# Mutational analysis of an antibody Fv against coenzyme PQQ synthesis D

A lone tryptophan marked the site on coenzyme PQQ synthesis D from Thermodesulfobacteriota, a largely helical surface that also carried aspartates, a glutamate, asparagines and histidines.

Target sequence: MQQPQSKADALCAVPVPMPGIRATVSDQGLVRISHPATLKPWLARLLPASVALPLRTLELDAMGTFVWNNIDGTATVDDLAHQVAEHYSCLPAEAQQAVAMFIRQLGQRGILGLR

Starting Fv: VH: DVQLQESGPSLVKPSQTLSLTCSVTGDSITQGRWSWIRKFPGNRLEYMGYVQGNGEPYYNPSLKSRISITRDTSKNQYYLDLNSVTTEDTATYYCANLRRGYWGQGTLVTVSA VL: DIVLTQSPATLSVTPGNSVSLSCRASQSVDHYLHWYQQKSHESPRLLIKAANTLESGIPSRFSGSGSGTDFTLSINSVETEDFGMYFCQQSGSLPYTFGGGTKLEIK

In silico complex, binder last:
């Protein structure tokens, strides 16, 4: 099993912005994302469900900004990695790892979901 | 539904600039790659280039000194300018988003004295 | 530029029979090979993306296979509405390029 099907399935996933996520562009051309703070599960149990969480701002670096600008609701992880490899002239495997890590990090912040 | 529509002159004289507009409805051009493709007589297709939602372009090296692709996000339009045309630039011009499978209906531009 | 060579140039088929169309790339495009149909006076219609993924709304009689440099579009039980031009397009390397096309016509 040198090429598991679950890896191929992960590349077919489509990142999409979660509802309520807003993005702006800084003076330097980098994307800034406003998202609700996320709480650890045990801390969330201590708060009433009606408590509004404060907004956090995440500024993306140049590669993250490039990937974000190509997330269009239909691009797969594989599509985005290929675009990174093209743009930065890097190895396909390096691009896949970088994009997968970026998508995972944004998923952990509740910024992206996978379809 | 997403629609792409080309507009511009159907006849251009040699040495002039060919200028076309793609009007996009049903989706925002702020994300993705928005392309121009042309089909020559005889069914040969050529990828001309794209502009990204953030304004950064790519141009086919075969056209690089003559081509400009720009966009106006407030109008949700993007544009093709092709300088110094010759009769060899006669073709049907399409605007497209290839990854999403969107194509305009195409516009025939004839370059003739 | 990556050259895509399609064969045959013309394919005559009786409706109900199955056919395969070939696209060969001058260098590897991995799975970044797409198939389009274009009928007279219409815009290209995406059929298959990424070598083997059927586009939404496309009949299941269409299928794609291959990777690297050799790709095939298969049509099981050709129907009268399937006649027209078919071409492949690669997005593995810029500039993107198109094949010369295969004309599918009634025998």
């Amino acid at each position: 099993m040198q090429q598991p099907q679950s890896k191929a399935d992960a590349l077919c996933a489509v990142p999409v912005p979660m509802p309520g996520i807003r993005a702006t562009v800084s003076d330097q051309g980098l994307v800034r994302i406003s998202h609700p703070a996320t709480l650890k599960p045990w801390l969330a149990r201590l708060l009433p469900a009606s408590v509004a969480l404060p907004l956090r701002t995440l500024e993306l670096d140049a590669m993250g900004t490039f990937v974000w600008n190509n997330i269009d609701g239909t691009a797969t992880v594989d599509d985005l990695a290929h675009q990174v490899a093209e743009h930065y002239s890097c190895l396909p495997a390096e691009a896949q790892q970088a994009v997968a890590m970026f998508i995972r990090q944004l998923g952990q912040r509740g910024i992206l979901g996978l379809r | 539904d997403v629609q792409l529509q080309e507009s511009g002159p159907s006849l251009v004289k040699p040495s002039q600039t060919l200028s076309l507009t793609c009007s996009v409805t049903g989706d925002s051009i702020t994300q993705g790659r928005w392309s121009w493709i042309r089909k020559f007589p005889g069914n040969r297709l050529e990828y001309m280039g794209y502009v990204q939602g953030n304004g950064e372009p790519y141009y086919n090296p075969s056209l690089k000194s003559r081509i400009s692709i720009t966009r106006d996000t407030s109008k949700n339009q993007y544009y093709l300018d092709l300088n110094s045309v010759t009769t060899e630039d006669t073709a049907t011009y399409y605007c497209a988003n290839l990854r999403r499978g969107y194509w305009g209906q195409g516009t025939l531009v004839t370059v003739s004295a | 530029d990556i050259v895509l060579t399609q064969s045959p140039a013309t394919l005559s088929v009786t409706p109900g029979n199955s056919v395969s169309l070939s696209c060969r790339a001058s260098q590897s495009v991995d799975h970044y090979l797409h198939w389009y149909q274009q009928k007279s006076h219409e815009s290209p219609r995406l059929l298959i993306k990424a070598a083997n993924t059927l586009e939404s709304g496309i009949p299941s009689r269409f299928s794609g296979s291959g990777s690297g440099t050799d790709f095939t579009l298969s049509i099981n039980s050709v129907e009268t509405e399937d006649f027209g031009m078919y071409f492949c397009q690669q997005s593995g390397s810029l500039p993107y390029t198109f094949g010369g096309g295969t004309k599918l016509e009634i025998k």

All structures and mutational effects were inferred from computational predictions, and none was measured. Each variant was built on the current lead, initially the starting Fv, and compared with it. Binder residues are marked HC (heavy chain) or LC (light chain), and unmarked residues belong to the target. Numbering is sequential along each chain and follows no antibody scheme.

## The light chain at D78 and H82

Our calculations indicated that LC G92L strongly disfavored complex formation. The CDR-L3 glycine had only grazed H82, and the leucine variant could not be placed reliably on the target. A branched side chain may have crowded the loop or altered its shape.

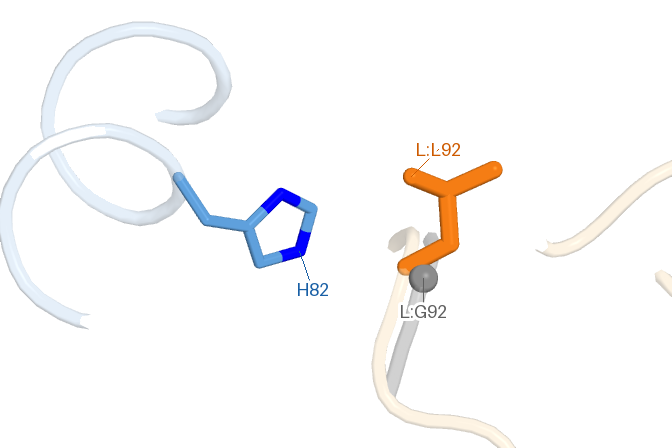
LC G92L laid onto the earlier pose near H82, with the old residue in gray, the new in orange and the target in blue. Dashes in these pictures mark polar contacts in a single prediction; only those that persist from model to model count as bonds in the text.

With LC H31N, the binder was predicted to bind much less strongly. The CDR-L1 histidine had hydrogen-bonded to D78, and no dependable complex emerged without it. Asparagine can also donate a hydrogen bond, but its shorter reach may have been insufficient.

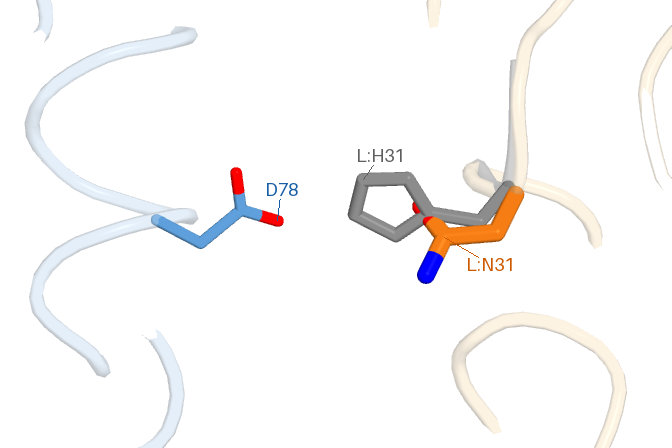
LC H31N laid onto the earlier pose, with target D78.

## Heavy-chain loops from W68 to E86

The combination of HC Q31I, HC R33K, HC E56D and LC Y32R lowered predicted affinity. In the current lead, HC Q31 hydrogen-bonded to the backbone of W68 and I71, HC R33 formed a salt bridge with E86, HC E56 brushed H87, and LC Y32 hydrogen-bonded to D78. The variant's binding mode was uncertain, and no single mutation could be blamed.

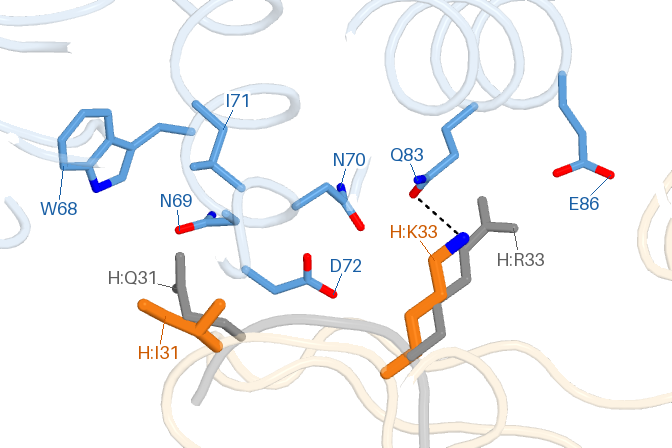
HC Q31I and HC R33K, with target W68 through D72, Q83 and E86.

As long as HC R99E was included, the binder was expected to fall far short of the current lead. This CDR-H3 arginine had formed salt bridges with D72 and D79, hydrogen-bonded to T74 and rested against A75. The variant found no convincing placement, probably because glutamate put a negative charge among the aspartates.

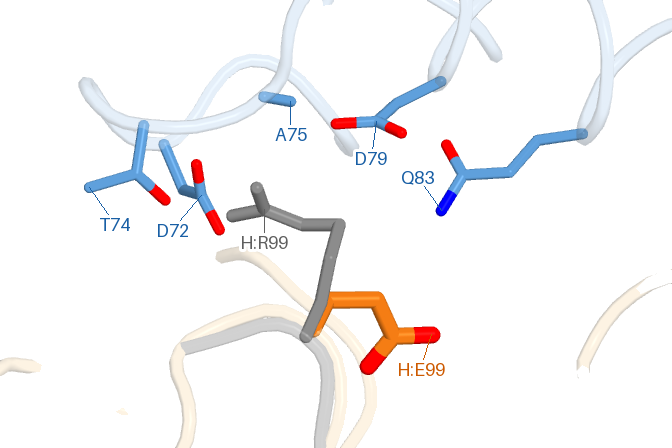
HC R99E laid onto the earlier pose, with target D72, T74, A75 and D79.

The variant carrying HC R33Y and LC L94I engaged the target far less strongly in the model than the current lead did. HC R33 had lain against Q83 and paired with E86, which LC L94 also touched. The new complex was poorly defined. Loss of the salt bridge was a plausible cause, although the isoleucine's different branching could have contributed.

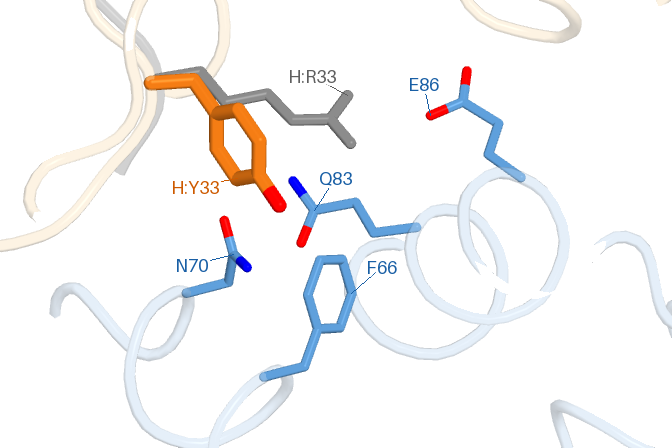
HC R33Y laid onto the earlier pose, with target F66, N70, Q83 and E86.

Together, HC G32Q and HC R99N were calculated to disfavor binding heavily. HC G32 had shared a backbone-to-backbone hydrogen bond with N69, a close approach that a side chain might obstruct. Asparagine at HC 99 lacked both the charge and the length that arginine had offered D72 and D79. Either change could have explained the absence of a reliable pose.

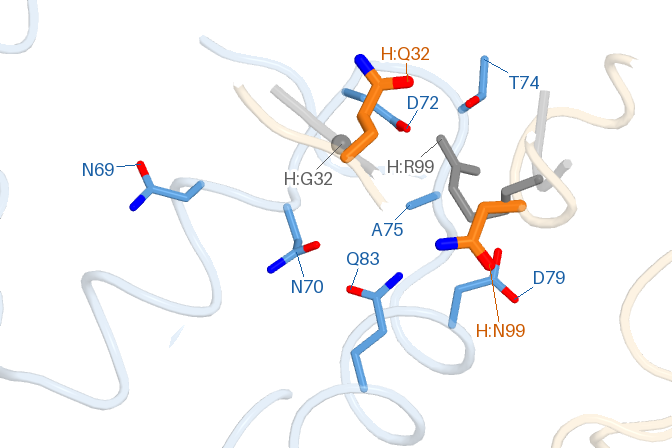
HC G32Q and HC R99N, with target N69, D72, T74 and D79.

When HC Q31I was introduced alone, the binder was predicted to bind much more strongly. Isoleucine gave up the hydrogen bonds to the W68 and I71 backbone, kept the packing against N69 and D72, and extended it to N70. Elsewhere, LC Y96 gained a hydrogen bond to E86. A compact nonpolar side chain may have fitted this CDR-H1 position better than a flexible amide that must shed water to bind. This variant became the current lead.

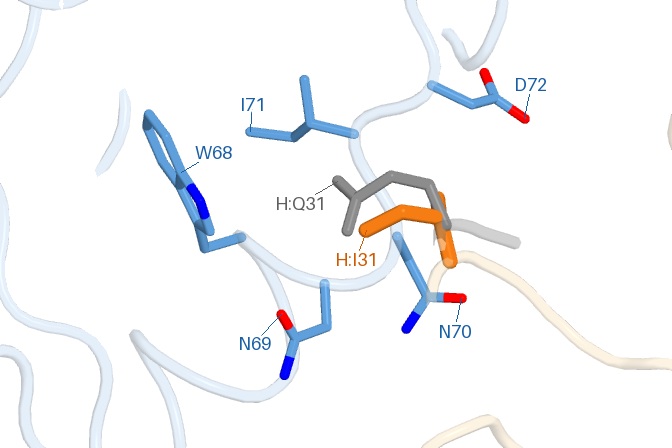
HC Q31I, with target W68, N69, N70, I71 and D72.

## The light chain along the D78 to E86 helix

Pairing LC H31K with LC G92K reduced predicted affinity. LC K31 lost the histidine's hydrogen bond to D78 and found no stable partner, while LC K92 made a backbone hydrogen bond to H82. HC R99 gained a hydrogen bond to the T74 backbone but stopped packing against D79. Added positive charge was therefore not sufficient on this acidic surface, and the lost D78 contact may have been the cost.

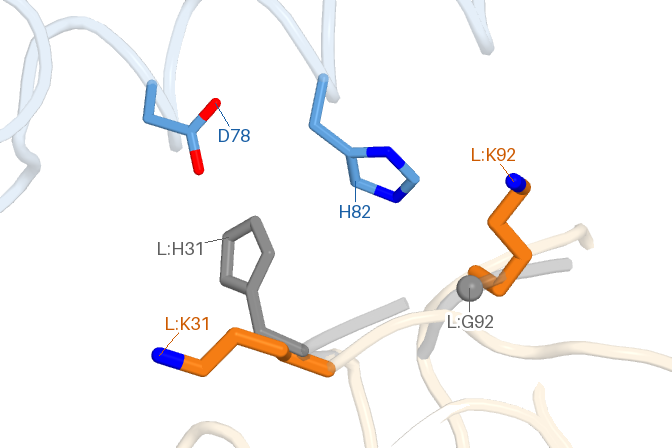
LC H31K and LC G92K, with target D78 and H82.

With LC Y32R and LC Y96R included, the binder was expected to outbind the current lead. The tyrosine hydrogen bonds became salt bridges, from LC R32 to D78 and from LC R96 to E86. LC R32 also kept the packing against H82, although HC R99 no longer packed against D79. Well-placed charge pairs probably drove the gain, but the contributions were not separated. Both mutations were carried forward.

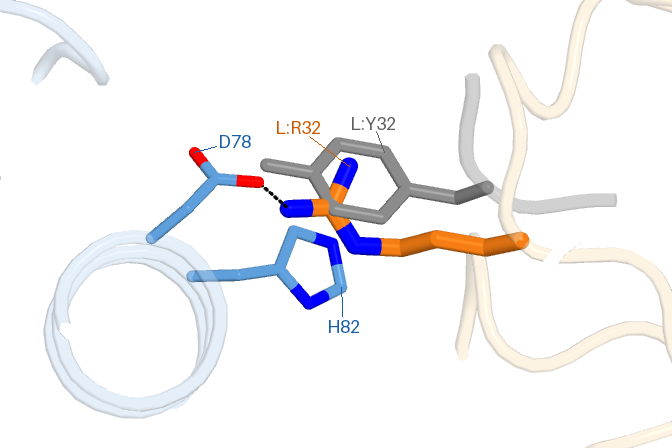
LC Y32R, with target D78 and H82.

## CDR-H1 and the light-chain periphery

The variant with HC T30S and HC G32R was modelled as engaging the target far less strongly than the current lead. HC T30 had only skimmed N69, whereas HC G32 had hydrogen-bonded to its backbone, and the variant had no well-defined pose. As with HC G32Q, replacement of the glycine was the suspected cause, but neither substitution was tested alone.

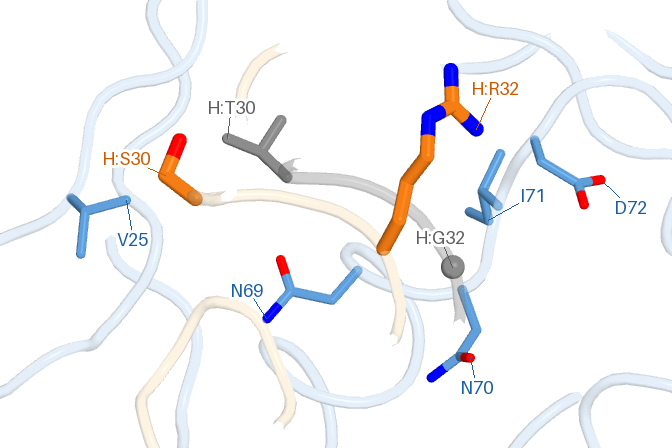
HC T30S and HC G32R, with target V25 and N69 through D72.

Our calculations indicated that LC E55V strongly disfavored complex formation. The CDR-L2 glutamate had made no persistent contact with the target, yet the variant could not be positioned with confidence. The contacts did not explain this result.

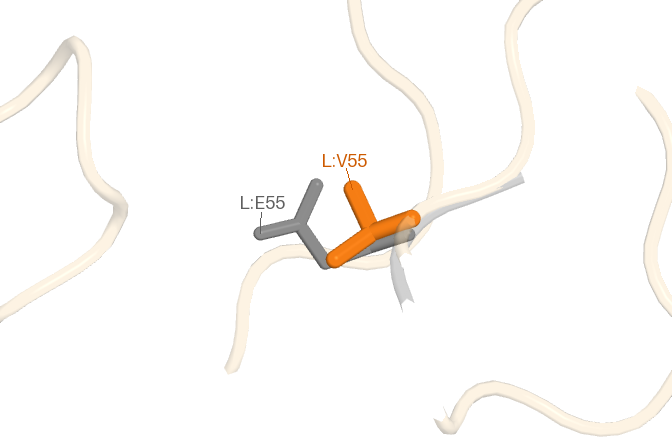
LC E55V laid onto the earlier pose, with no target residue close enough to draw.

With LC V29I, the binder was predicted to bind about as strongly as before. Neither side chain contacted the target consistently, in keeping with a conservative change outside the interface. The mutation was not retained.

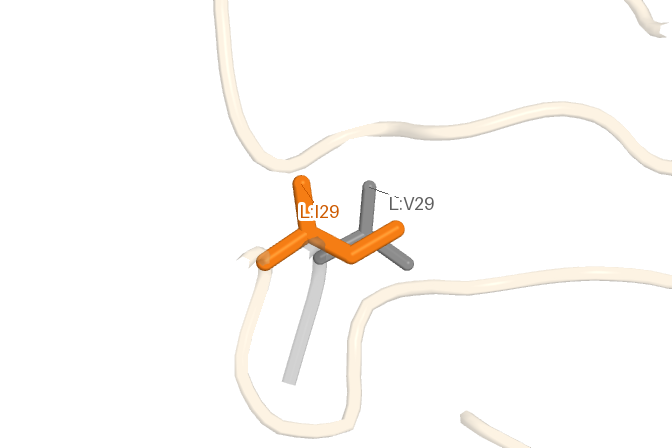
LC V29I, with no target residue close enough to draw.

## CDR-H2 and the surface around F66 and N70

The combination of HC T30D, HC Q52Y, LC E55V and LC R96Y raised predicted affinity. HC Y52 preserved the glutamine's hydrogen bond to N70 and added packing against F66 and N70. HC D30 touched N69 as lightly as threonine had, and LC V55 had no regular target partner. Restoring LC Y96 removed that position's salt bridge with E86, while HC R99 exchanged its hydrogen bond to T74 for one to Q83.

The new aromatic packing was the likeliest source of the gain, although no variant isolated it. LC E55V was tolerated in this setting, for reasons the contacts did not reveal. All four mutations passed into the current lead.

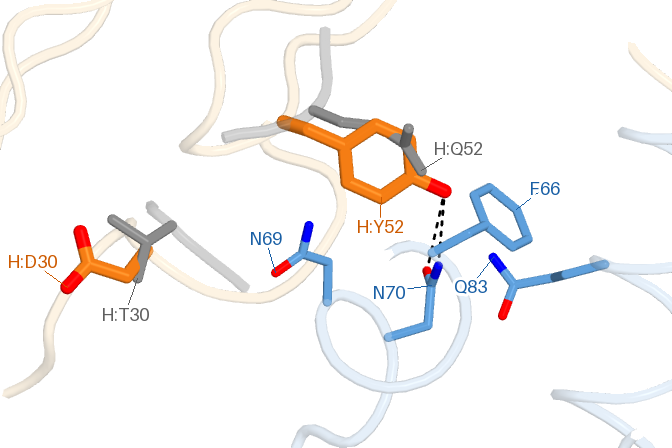
HC Q52Y and HC T30D, with target F66, N69, N70 and Q83.

As long as it carried HC Y52H, the binder was expected to underperform the current lead by a wide margin. The tyrosine had both packed against F66 and hydrogen-bonded to N70, and histidine yielded no trustworthy complex. Its smaller, more polar ring may have been unable to fill both roles.

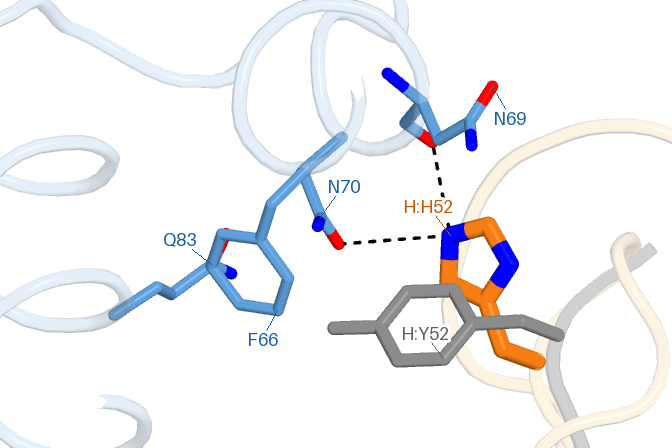
HC Y52H, with target F66, N69, N70 and Q83.

## CDR-H1 and CDR-L3

The variant with HC I31W and HC R33Q was predicted to engage the target much less strongly than the current lead. HC I31 had nestled against W68, N69 and D72, and HC R33 had paired with E86. The variant's placement remained unresolved. Tryptophan may have been too bulky, and neutral glutamine could not maintain a salt bridge, but these effects were not distinguished.

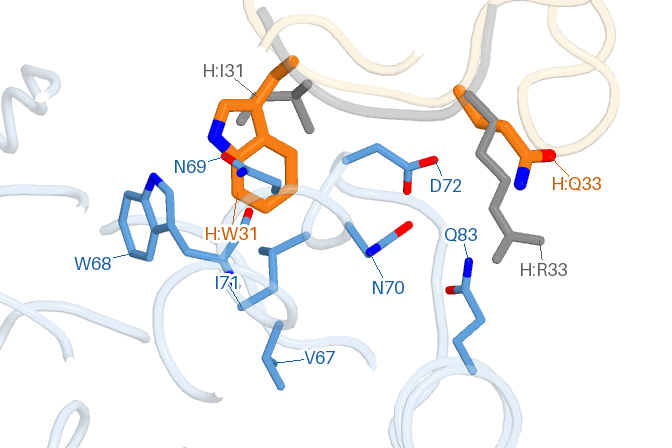
HC I31W and HC R33Q laid onto the earlier pose, with target V67 through D72 and Q83.

LC G92R was calculated to disfavor complex formation strongly. In the current lead, the glycine made a backbone hydrogen bond to H82, so that bond did not require the lysine tried earlier. Arginine, like leucine, left the binding mode uncertain. Lysine had permitted a defined complex, though in a weaker predicted binder, suggesting that this loop preferred glycine without strictly excluding side chains.

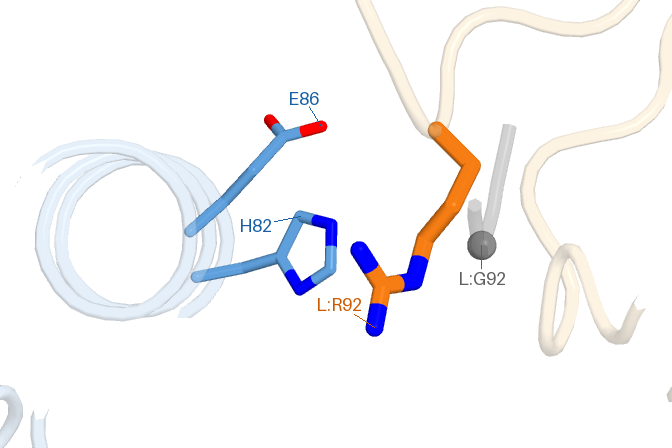
LC G92R, with target H82 and E86.

## The complete interface

The best design overall carried HC T30D, HC Q31I, HC Q52Y, LC Y32R and LC E55V, with LC 96 returned to its original tyrosine. It was predicted to bind far better than the starting Fv, and its interface was modelled with confidence.

Final Fv: VH: DVQLQESGPSLVKPSQTLSLTCSVTGDSIDIGRWSWIRKFPGNRLEYMGYVYGNGEPYYNPSLKSRISITRDTSKNQYYLDLNSVTTEDTATYYCANLRRGYWGQGTLVTVSA VL: DIVLTQSPATLSVTPGNSVSLSCRASQSVDHRLHWYQQKSHESPRLLIKAANTLVSGIPSRFSGSGSGTDFTLSINSVETEDFGMYFCQQSGSLPYTFGGGTKLEIK

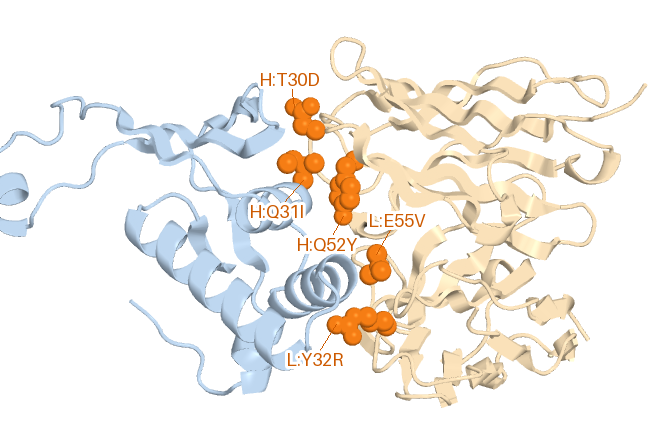
The final complex, with the target in pale blue, the binder in pale orange and side chains that differ from the start as orange spheres.

The predictions favored arginines placed directly opposite the target's acidic residues: HC R99 at D72, HC R33 at E86 and LC R32 at D78. These were supported by a hydrogen bond from LC H31 to D78 and by LC L94 packed against E86, whereas the extra salt bridge from LC 96 appeared dispensable. Along F66 to D72, they favored a medium-sized nonpolar side chain at HC 31 and a tyrosine at HC 52 that could both pack and hydrogen-bond. Glycine was preferred at HC 32 and LC 92, where the binder's backbone met N69 and H82, respectively.

The predictions argued against reversing the charge at HC 99, replacing LC H31, shrinking the HC 52 ring to histidine or adding bulk at LC 92. On the weaker evidence of combined mutations, they also disfavored replacing HC R33 or HC G32 and enlarging HC 31 to tryptophan.